The surface this binder covers is a stretch of β-strands and adjoining loops on a single-stranded DNA-binding protein from Bacteroidales. Exposed leucines, valines and a tryptophan lie among arginines, so a partner meets both greasy patches and positive charge.

Target sequence: MSKSVNQCLIIGNVGKDPETRTLDNGVKVSTFSVATSTGGYKKQDGTDVPEKTSWHNIVAWRGIADIAEKYIHKGDKVTVFGTISYREYEKDGIKRYITDILAYDIVLGGRSESSSSRPAITESDAPQQSDFPPMQNVGDDLPF

The starting design is a 64-residue minibinder: SRENYETLEAMYQLFREELAEAESASDRRSVRQKYQNLVRDYADMNPGRLSERVVQAYIRAIGQ

The two are predicted to dock like this:
């Protein structure tokens, strides 16, 4: 009957080539990050809105992982449809909160032209490597 | 479907690998939570594609 909804839509640029692993039973898992940016413009009243970039951890399984391995590369624009998955990680008394997006569909090339009345332009969004989340080195992500 | 059950099995393999590498009780709790959440969220993403009894069996096994 009543259903909750857990969906997200992320359109952005891939940070690094996906990392893909094939498990013993032949199932693939692939992970990559997607950057989204907001701001970086001046309001009509002259106020500057600073640019902010957010990084999103994407996890893909089976055929979607295969698509990621074969067709997604660093810098590519992608559209990700997914389900938000939350977890905690604690090490040495320090608690970290990690959010993954489980992709159930990925569109390559994305809709790079926003259809909103104020499209955000992302040509400055080449990944800042020093700001790239250390997702690949954190043992919290699948298959990581 | 069979593909979805195979995916749960793959998640269980990763769980066992990460559990074996965990160095502390806190790390083991984190690994168990990570994979219980993953199984639950994957099943929710694929409604009607996995038996609830099987999903709960994986969640229980991860909690052991």
């Amino acid at each position: 009957m009543s259903k909750s909804v857990n969906q997200c839509l992320i359109i952005g640029n891939v940070g690094k080539d996906p990392e893909t692993r094939t498990l013993d039973n032949g199932v693939k898992v692939s992970t990559f990050s997607v950057a989204t940016s907001t701001g970086g413009y001046k309001k009509q009243d002259g106020t500057d809105v600073p640019e902010k970039t957010s990084w999103h951890n994407i996890v893909a399984w089976r055929g979607i992982a295969d698509i990621a391995e074969k067709y997604i590369h660093k810098g590519d624009k992608v559209t990700v449809f997914g389900t938000i998955s939350y977890r905690e990680y604690e090490k040495d008394g320090i608690k970290r909160y990690i959010t993954d997006i489980l992709a159930y569909d990925i569109v390559l090339g994305g809709r790079s032209e926003s259809s909103s009345s104020r499209p955000a332009i992302t040509e400055s969004d080449a990944p800042q490597q020093s700001d790239f989340p250390p997702m690949q080195n954190v043992g919290d992500d699948l298959p990581f | 479907s069979r593909e979805n059950y195979e995916t749960l099995e793959a998640m269980y393999q990763l769980f066992r690998e990460e559990l074996a590498e965990a160095e502390s009780a806190s790390d083991r709790r984190s690994v168990r939570q990570k994979y219980q959440n993953l199984v639950r969220d994957y099943a929710d993403m694929n409604p009607g594609r996995l038996s609830e009894r099987v999903v709960q069996a994986y969640i229980r096994a991860i909690g052991q």

Its first helix lies across the target's Leu23 and Trp61, with salt bridges to Arg21 and Arg62. Its second helix runs past the target's Ser85, Arg87, Leu102 and Tyr104. Each variant is made from the best design so far, called the parent, and compared with it. All structures and binding effects here are computed, and only experiments could confirm them.

## Positions 6 and 37

What impact do isoleucine in place of Glu6 and lysine in place of Asn37 have on binding? Predicted strength falls sharply.

In the parent, both binder residues hydrogen-bond to the target's backbone, Glu6 at Asn25 and Asn37 at Tyr86. The variant cannot be placed reliably, so its contacts are unknown, though the lysine may be unwelcome near the target's Arg87. The starting design remains the parent.

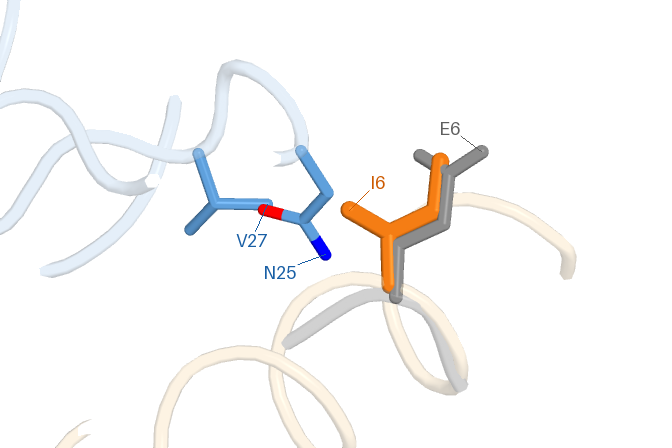
Isoleucine in place of Glu6 is overlaid on the parent's pose near target Asn25 and Val27, with the old side chain gray, the new one orange and target residues blue. The close-ups each come from a single predicted structure, whose polar contacts are dashed; the discussion ignores those that don't recur across predictions.

## Positions 4 and 42

How would binding shift with aspartate in place of Asn4 and isoleucine in place of Tyr42? It is expected to weaken greatly.

The binder's Asn4 and Tyr42 reach from different helices to hydrogen-bond with the target's Arg62. Aspartate could suit an arginine, but isoleucine's side chain cannot make such a bond, which may be why no dependable arrangement emerges. Neither mutation is kept.

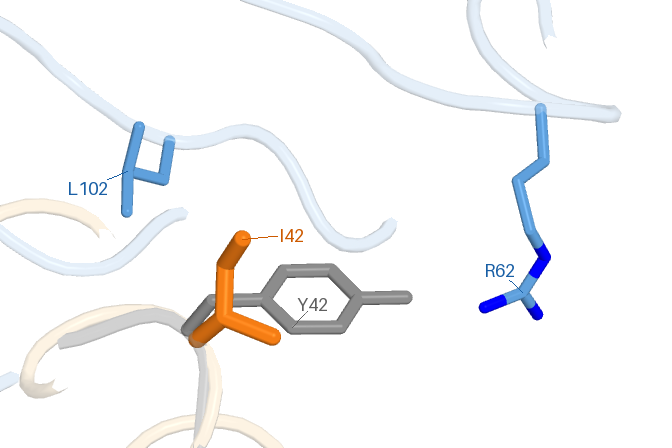
Isoleucine in place of Tyr42 is overlaid on the parent's pose beside target Arg62 and Leu102.

## Positions 13 and 17

What happens with tyrosine in place of Gln13 and arginine in place of Glu17? Computed binding drops steeply.

The parent's Gln13 rests against target Leu23 and hydrogen-bonds to Asp24, while its Glu17 pairs with target Arg21. The variant's placement is uncertain, but turning that salt bridge into a meeting of positive charges is a plausible cost. The parent stands.

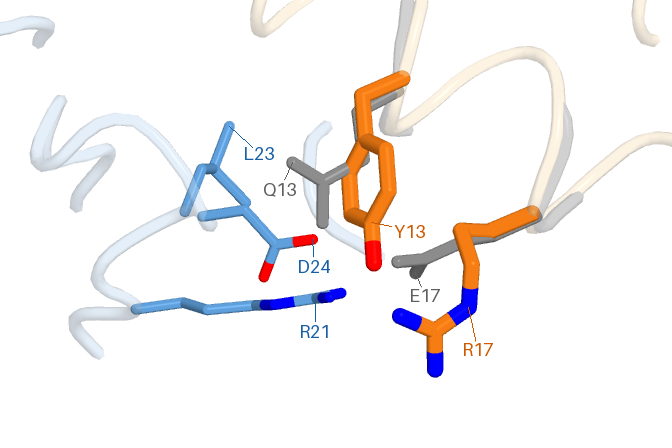
Tyrosine in place of Gln13 and arginine in place of Glu17 are overlaid on the parent's pose near target Arg21, Leu23 and Asp24.

## Positions 27 and 34

Can a variant with glutamate in place of Asp27 and phenylalanine in place of Lys34 out-bind the parent? Yes, it is predicted to.

The binder's Lys34 holds a positive charge close to target Arg87. Phenylalanine removes that charge and lays a ring against the target's Arg87 and Phe132. Meanwhile the binder's Glu27 only grazes target Lys91, giving up Asp27's salt bridge. Binder Ser26 gains a hydrogen bond to target Glu90, and binder Gln33 and Asn37 lose theirs to the target's backbone.

Relief of repulsion is a likely reason for the gain, although the mutations are not tested separately. Both pass into the new parent.

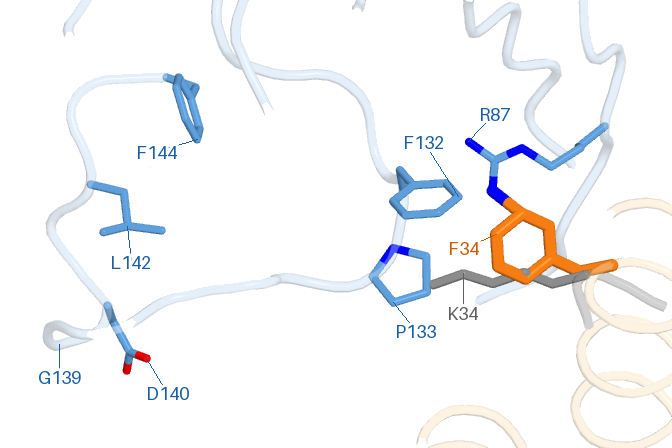
Phenylalanine in place of Lys34 is shown with target residues including Arg87, Phe132 and Pro133.

## Positions 6 and 18

Are lysines in place of Glu6 and Glu18 likely to make the binder stickier? No, it is modelled as far less sticky.

The parent's Glu6 bonds to the backbone of target Asn25, and its Glu18 touches target Pro133. No trustworthy complex results, perhaps because two charge reversals make the binder too positive for an arginine-rich site. Both are dropped.

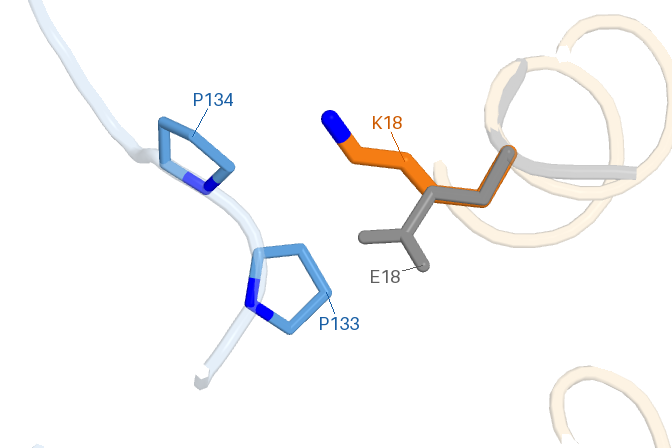
Lysine in place of Glu18 is overlaid on the parent's pose beside target Pro133 and Pro134.

## Positions 13 and 41

What is the effect of phenylalanine in place of Gln13 and glycine in place of Asp41? Predicted binding strength decreases greatly.

Phenylalanine cannot reproduce Gln13's hydrogen bond to the backbone of target Asp24. Glycine removes the side chain that bonds to target Ser85, and it tends to destabilize helices. Either could matter, but the modelled complex is too uncertain to say. The parent is unchanged.

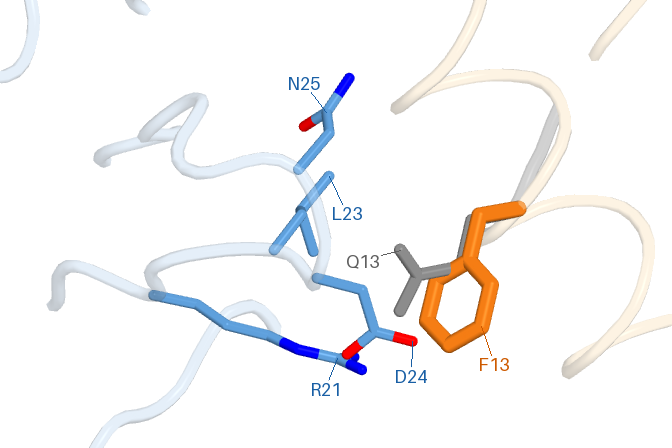
Phenylalanine in place of Gln13 is overlaid on the parent's pose near target Leu23, Asp24 and Asn25.

## Positions 3 and 37

How would binding respond to methionine in place of Glu3 and phenylalanine in place of Asn37? It is expected to become much weaker.

The parent's Glu3 forms a salt bridge with target Arg62, which neutral methionine cannot do. Its Asn37 has no steady partner at this stage, so the lost charge is the readier explanation, though the variant has no clear placement to check this against. It is set aside.

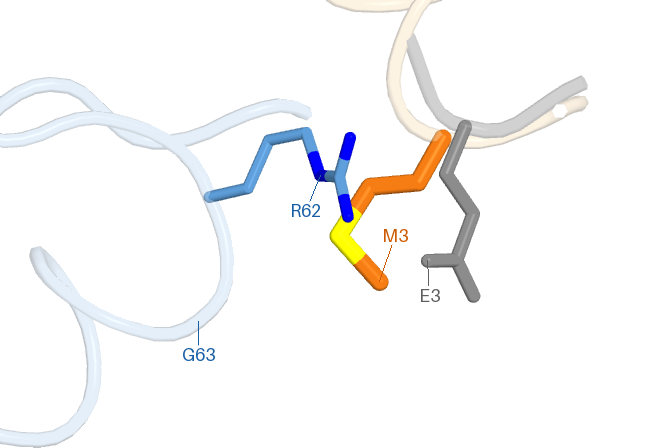
Methionine in place of Glu3 is overlaid on the parent's pose beside target Arg62 and Gly63.

## Positions 41 and 42

What follows from tyrosine in place of Asp41 and glutamine in place of Tyr42? Computed binding falls a long way.

These binder neighbours hydrogen-bond to the target's Ser85 and Arg62, respectively. Glutamine may lack the reach of Tyr42, and a large ring at 41 may crowd the strand, but the variant's geometry is unreliable. The parent stays.

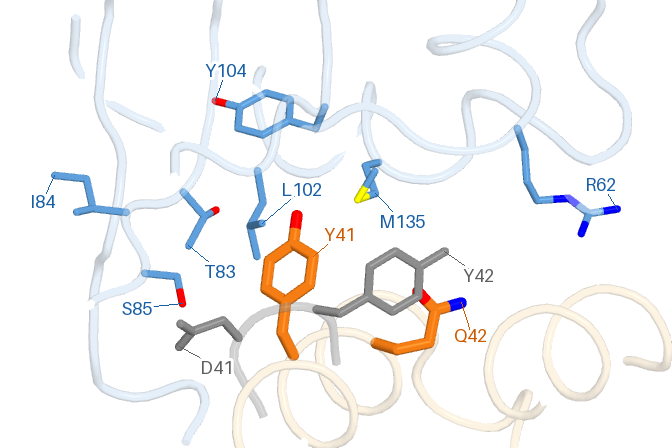
Tyrosine in place of Asp41 and glutamine in place of Tyr42 are shown with target Arg62, Ser85 and Leu102.

## Positions 3 and 45

Can aspartate in place of Glu3 and lysine in place of Met45 beat the parent? No, predicted binding falls short.

The binder's Asp3 keeps the salt bridge to target Arg62 but loses a backbone hydrogen bond there. Its Met45 lies against target Thr83, Leu102 and Tyr104, whereas lysine retains only Tyr104, suggesting that a charged tip suits this patch poorly. The binder also shifts, trading hydrogen bonds around target Glu90 and parting its Thr7 from target Trp61. Neither mutation carries forward.

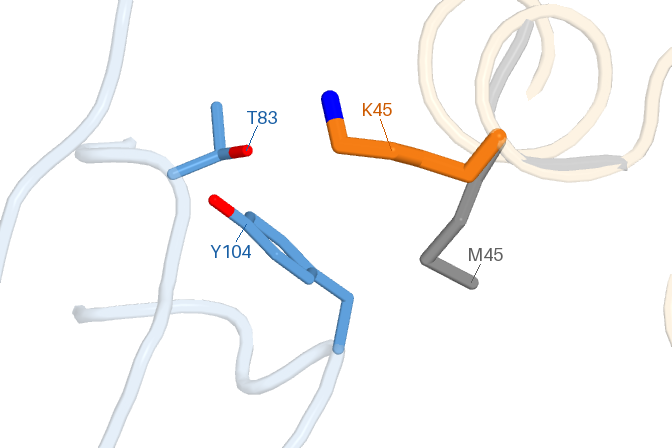
Lysine in place of Met45 is shown near target Thr83 and Tyr104, with the parent overlaid on the new pose.

## Positions 4 and 11

Would tryptophan in place of Asn4 and isoleucine in place of Met11 make the binder stickier? No, it is predicted to be less sticky.

The binder's Trp4 finds no lasting contact to replace Asn4's hydrogen bond to target Arg62. Its Ile11 touches target Trp61, as methionine does, and adds Leu23, but the binder sits in a different pose. The added packing apparently does not compensate, and the parent is retained.

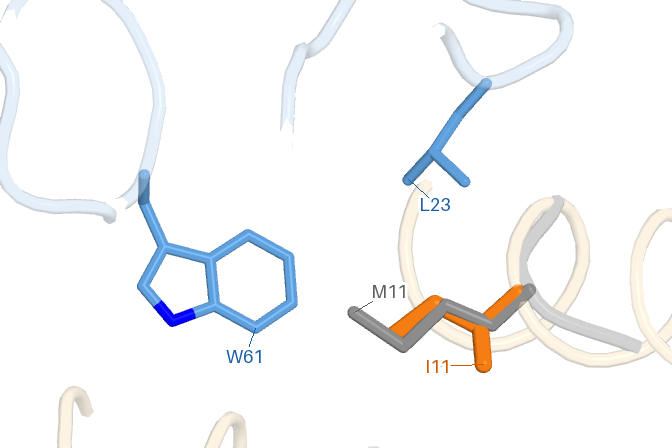
Isoleucine in place of Met11 is shown near target Leu23 and Trp61, with the parent overlaid on the new pose.

## Positions 4 and 42 again

What impact do leucine in place of Asn4 and phenylalanine in place of Tyr42 have? Computed binding strength decreases.

Both mutations roughly preserve size while removing the groups that hydrogen-bond to target Arg62. The binder's Leu4 merely brushes that arginine, its Phe42 hardly reaches target Leu102, and its Leu38 loses contact with Leu102. Shape alone seems insufficient here, and the parent holds.

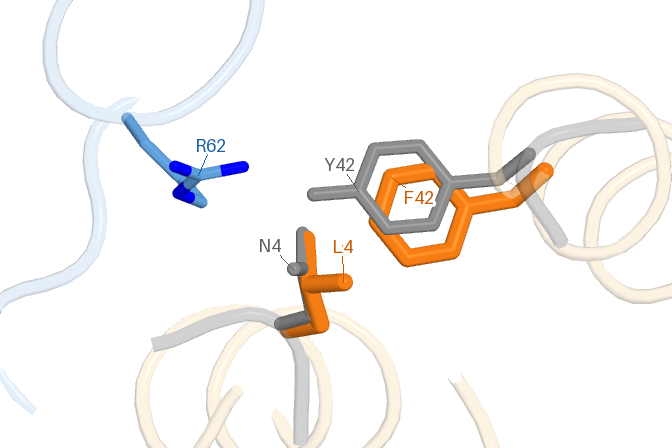
Phenylalanine in place of Tyr42 and leucine in place of Asn4 are shown with target Arg62.

## Positions 34 and 42

How would binding shift with glutamate in place of Phe34 and aspartate in place of Tyr42? It is expected to weaken severely.

Acids might look like natural partners for the target's Arg87 and Arg62, which these two binder rings contact. Yet the variant finds no convincing fit, so the rings' reach and packing surface may matter more than opposite charge. Both rings stay.

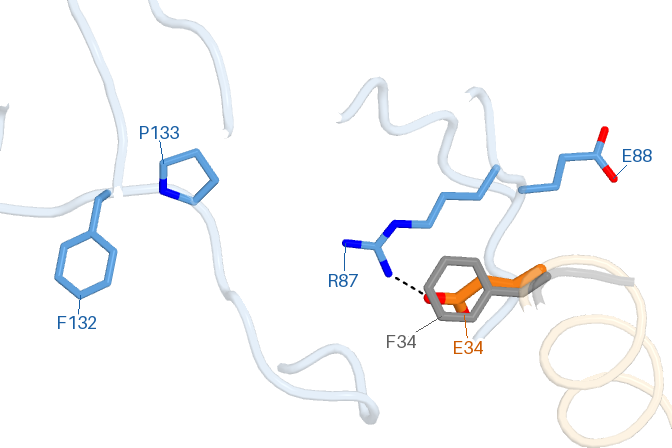
Glutamate in place of Phe34 is shown with target Arg87, Glu88 and Phe132.

## Positions 38 and 41

What happens with glutamine in place of Leu38 and leucine in place of Asp41? Predicted binding increases greatly.

In the parent, Leu38 touches target Leu102 and Asp41 hydrogen-bonds to target Ser85. Now the binder's Leu41 covers target Leu102 and Thr83, while its Gln38 lies against target Val59 and hydrogen-bonds to Trp61. The pose shifts: binder Ser30 gains a bond to target Arg87, and binder Ser26 settles against target Glu90, bonding to its backbone instead of its side chain.

Exchanging the polar and nonpolar positions, about a helical turn apart, plausibly matches each to a better partner. Neither mutation can be credited alone, and this variant becomes the parent.

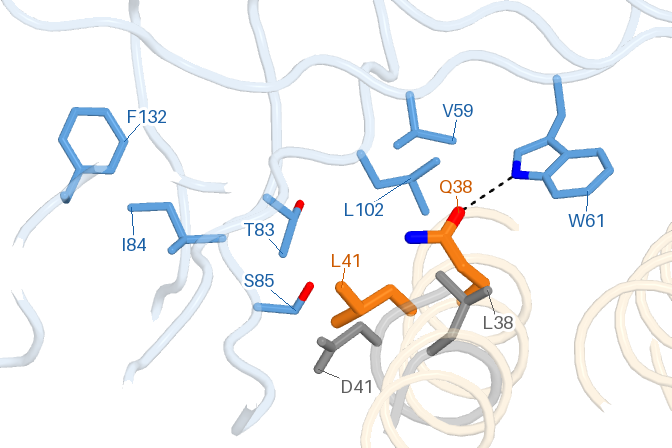
Leucine in place of Asp41 and glutamine in place of Leu38 are shown with target Val59, Trp61, Thr83 and Leu102.

## Positions 34 and 37

Can valine in place of Phe34 and histidine in place of Asn37 out-bind this parent? No, computed binding falls far short.

The binder's Phe34 now nestles against target Val59, Arg87 and Asp100, and its Asn37 touches target Ser85 and again bonds to the backbone of Tyr86. Valine may be too small, and histidine may miss that bond, though the variant's position is unresolved. Neither is adopted.

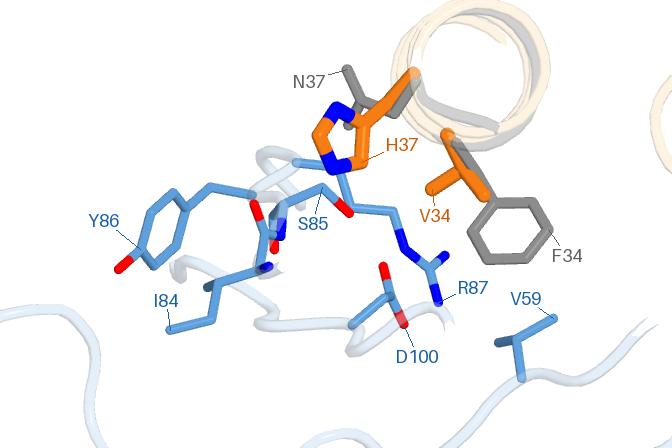
Valine in place of Phe34 and histidine in place of Asn37 are overlaid on the parent's pose near target Val59, Tyr86, Arg87 and Asp100.

## Positions 17 and 42

Are alanine in place of Glu17 and tryptophan in place of Tyr42 likely to tighten the grip? No, the predicted grip is much weaker.

Alanine cannot keep the salt bridge to target Arg21, and tryptophan lacks the hydroxyl that tyrosine offers target Arg62. Without a credible model of the complex, either loss could be responsible. The parent continues.

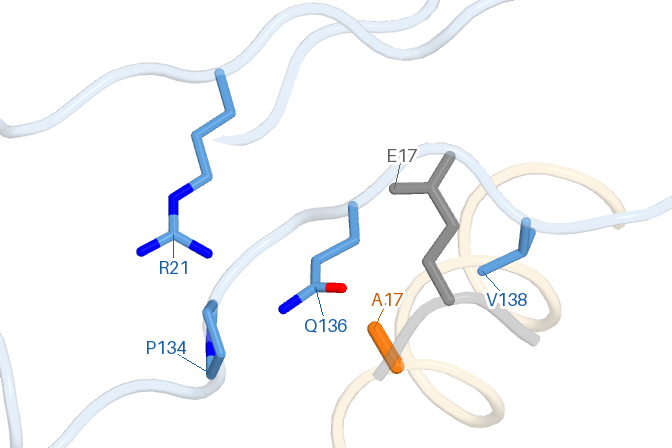
Alanine in place of Glu17 is shown with target Arg21, Pro134, Gln136 and Val138.

## Positions 6 and 33

What is the impact of serine in place of Glu6 and asparagine in place of Gln33? Modelled binding strength decreases sharply.

The binder's Ser6 preserves the backbone hydrogen bond with target Asn25. Its Asn33, one carbon shorter than glutamine, loses both target Arg87 and the backbone of Glu88. The binder shifts, and its Ser26 and Ser30 release target Glu90 and Arg87. New contacts with target Ser85 and a salt bridge from binder Glu18 to target Arg87 apparently fail to compensate, so the parent remains.

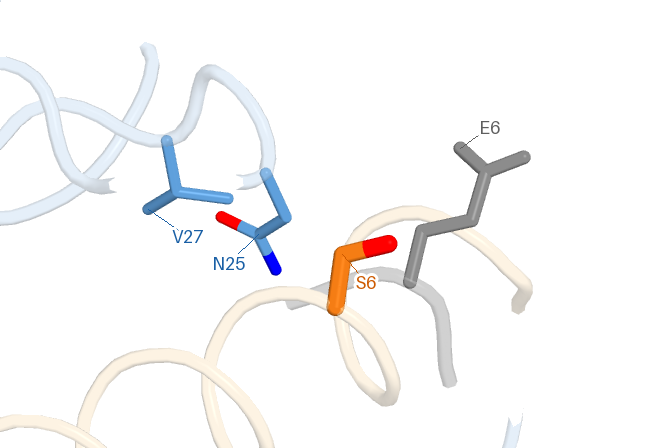
Serine in place of Glu6 is shown with target Asn25 and Val27.

## Positions 30 and 42

How would binding change with glutamine in place of Ser30 and phenylalanine in place of Tyr42? It is expected to weaken greatly.

The binder's Gln30 still bonds to target Arg87 and touches Tyr89, but loses serine's bond to the Glu88 backbone. Its Phe42 only skims target Arg62, without tyrosine's hydrogen bond. Binder Glu3 also loses its salt bridge to Arg62, and binder Gln13 its bond to target Asp24. These polar losses probably add up, and the variant is discarded.

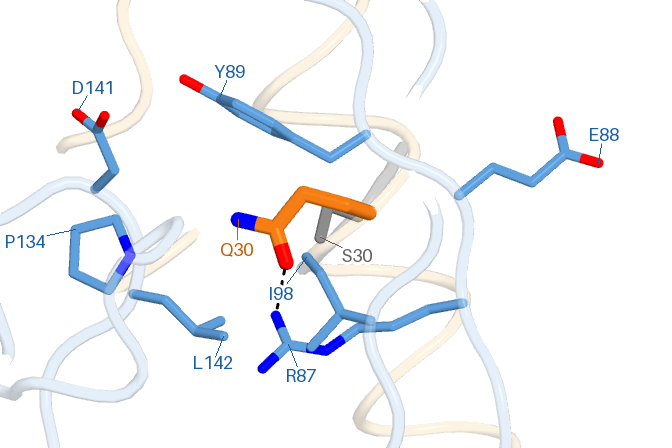
Glutamine in place of Ser30 is shown with target Arg87, Glu88 and Tyr89.

## Positions 3 and 33

What happens with valine in place of Glu3 and glutamate in place of Gln33? Predicted binding drops heavily.

The binder's Val3 still touches target Arg62 but forms no salt bridge. Its Glu33 loses hold of target Arg87 and the Glu88 backbone, perhaps because glutamate lacks glutamine's hydrogen-bond donor. The binder shifts, with the same gains and losses elsewhere as in the Asn33 variant. The parent is kept.

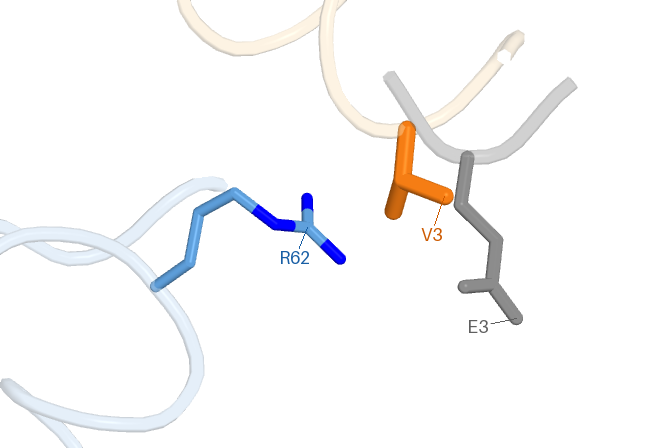
Valine in place of Glu3 is shown with target Arg62.

## What this surface favors

The best design carries glutamate in place of Asp27, phenylalanine in place of Lys34, glutamine in place of Leu38 and leucine in place of Asp41. It is predicted to bind far better than the start, with a confidently modelled interface.

Final sequence: SRENYETLEAMYQLFREELAEAESASERRSVRQFYQNQVRLYADMNPGRLSERVVQAYIRAIGQ

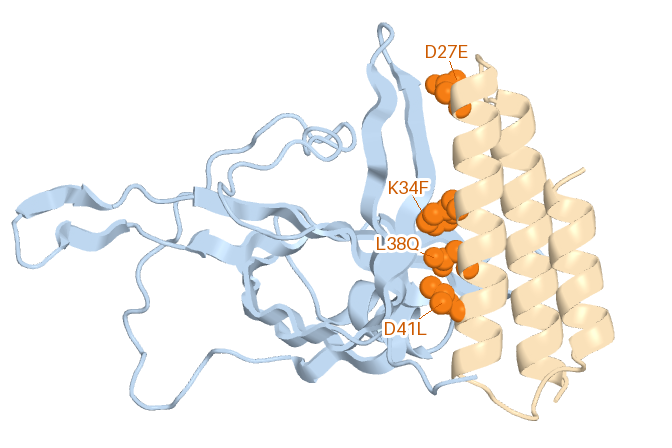
The final complex shows the target in pale blue and the binder in pale orange, with side chains that differ from the start as orange spheres.

Because the mutations come in pairs, preferences at single positions are inferences. Around the target's Arg62, the predictions favor glutamate at binder position 3, with hydrogen bonds from asparagine at 4 and tyrosine at 42. Along the first helix, the binder's Thr7, Ala10, Met11 and Leu14 cover the patch around target Leu23 and Trp61, while its Gln13 and Glu17 supply polar partners for target Asp24 and Arg21.

On the second helix, the predictions favor an aromatic ring at 34 against target Arg87, a hydrogen-bonding glutamine at 38 beside target Trp61, and nonpolar leucine and methionine at 41 and 45 over target Leu102. The binder's Ser26, Ser30, Gln33 and Asn37 provide neutral polar groups that bond to the target's backbone.

The predictions disfavor adding positive charge to the binding face, shortening or charging the binder's Gln33, exchanging its Phe34 for a small or acidic residue, and stripping away the polar groups that meet the target's Arg62.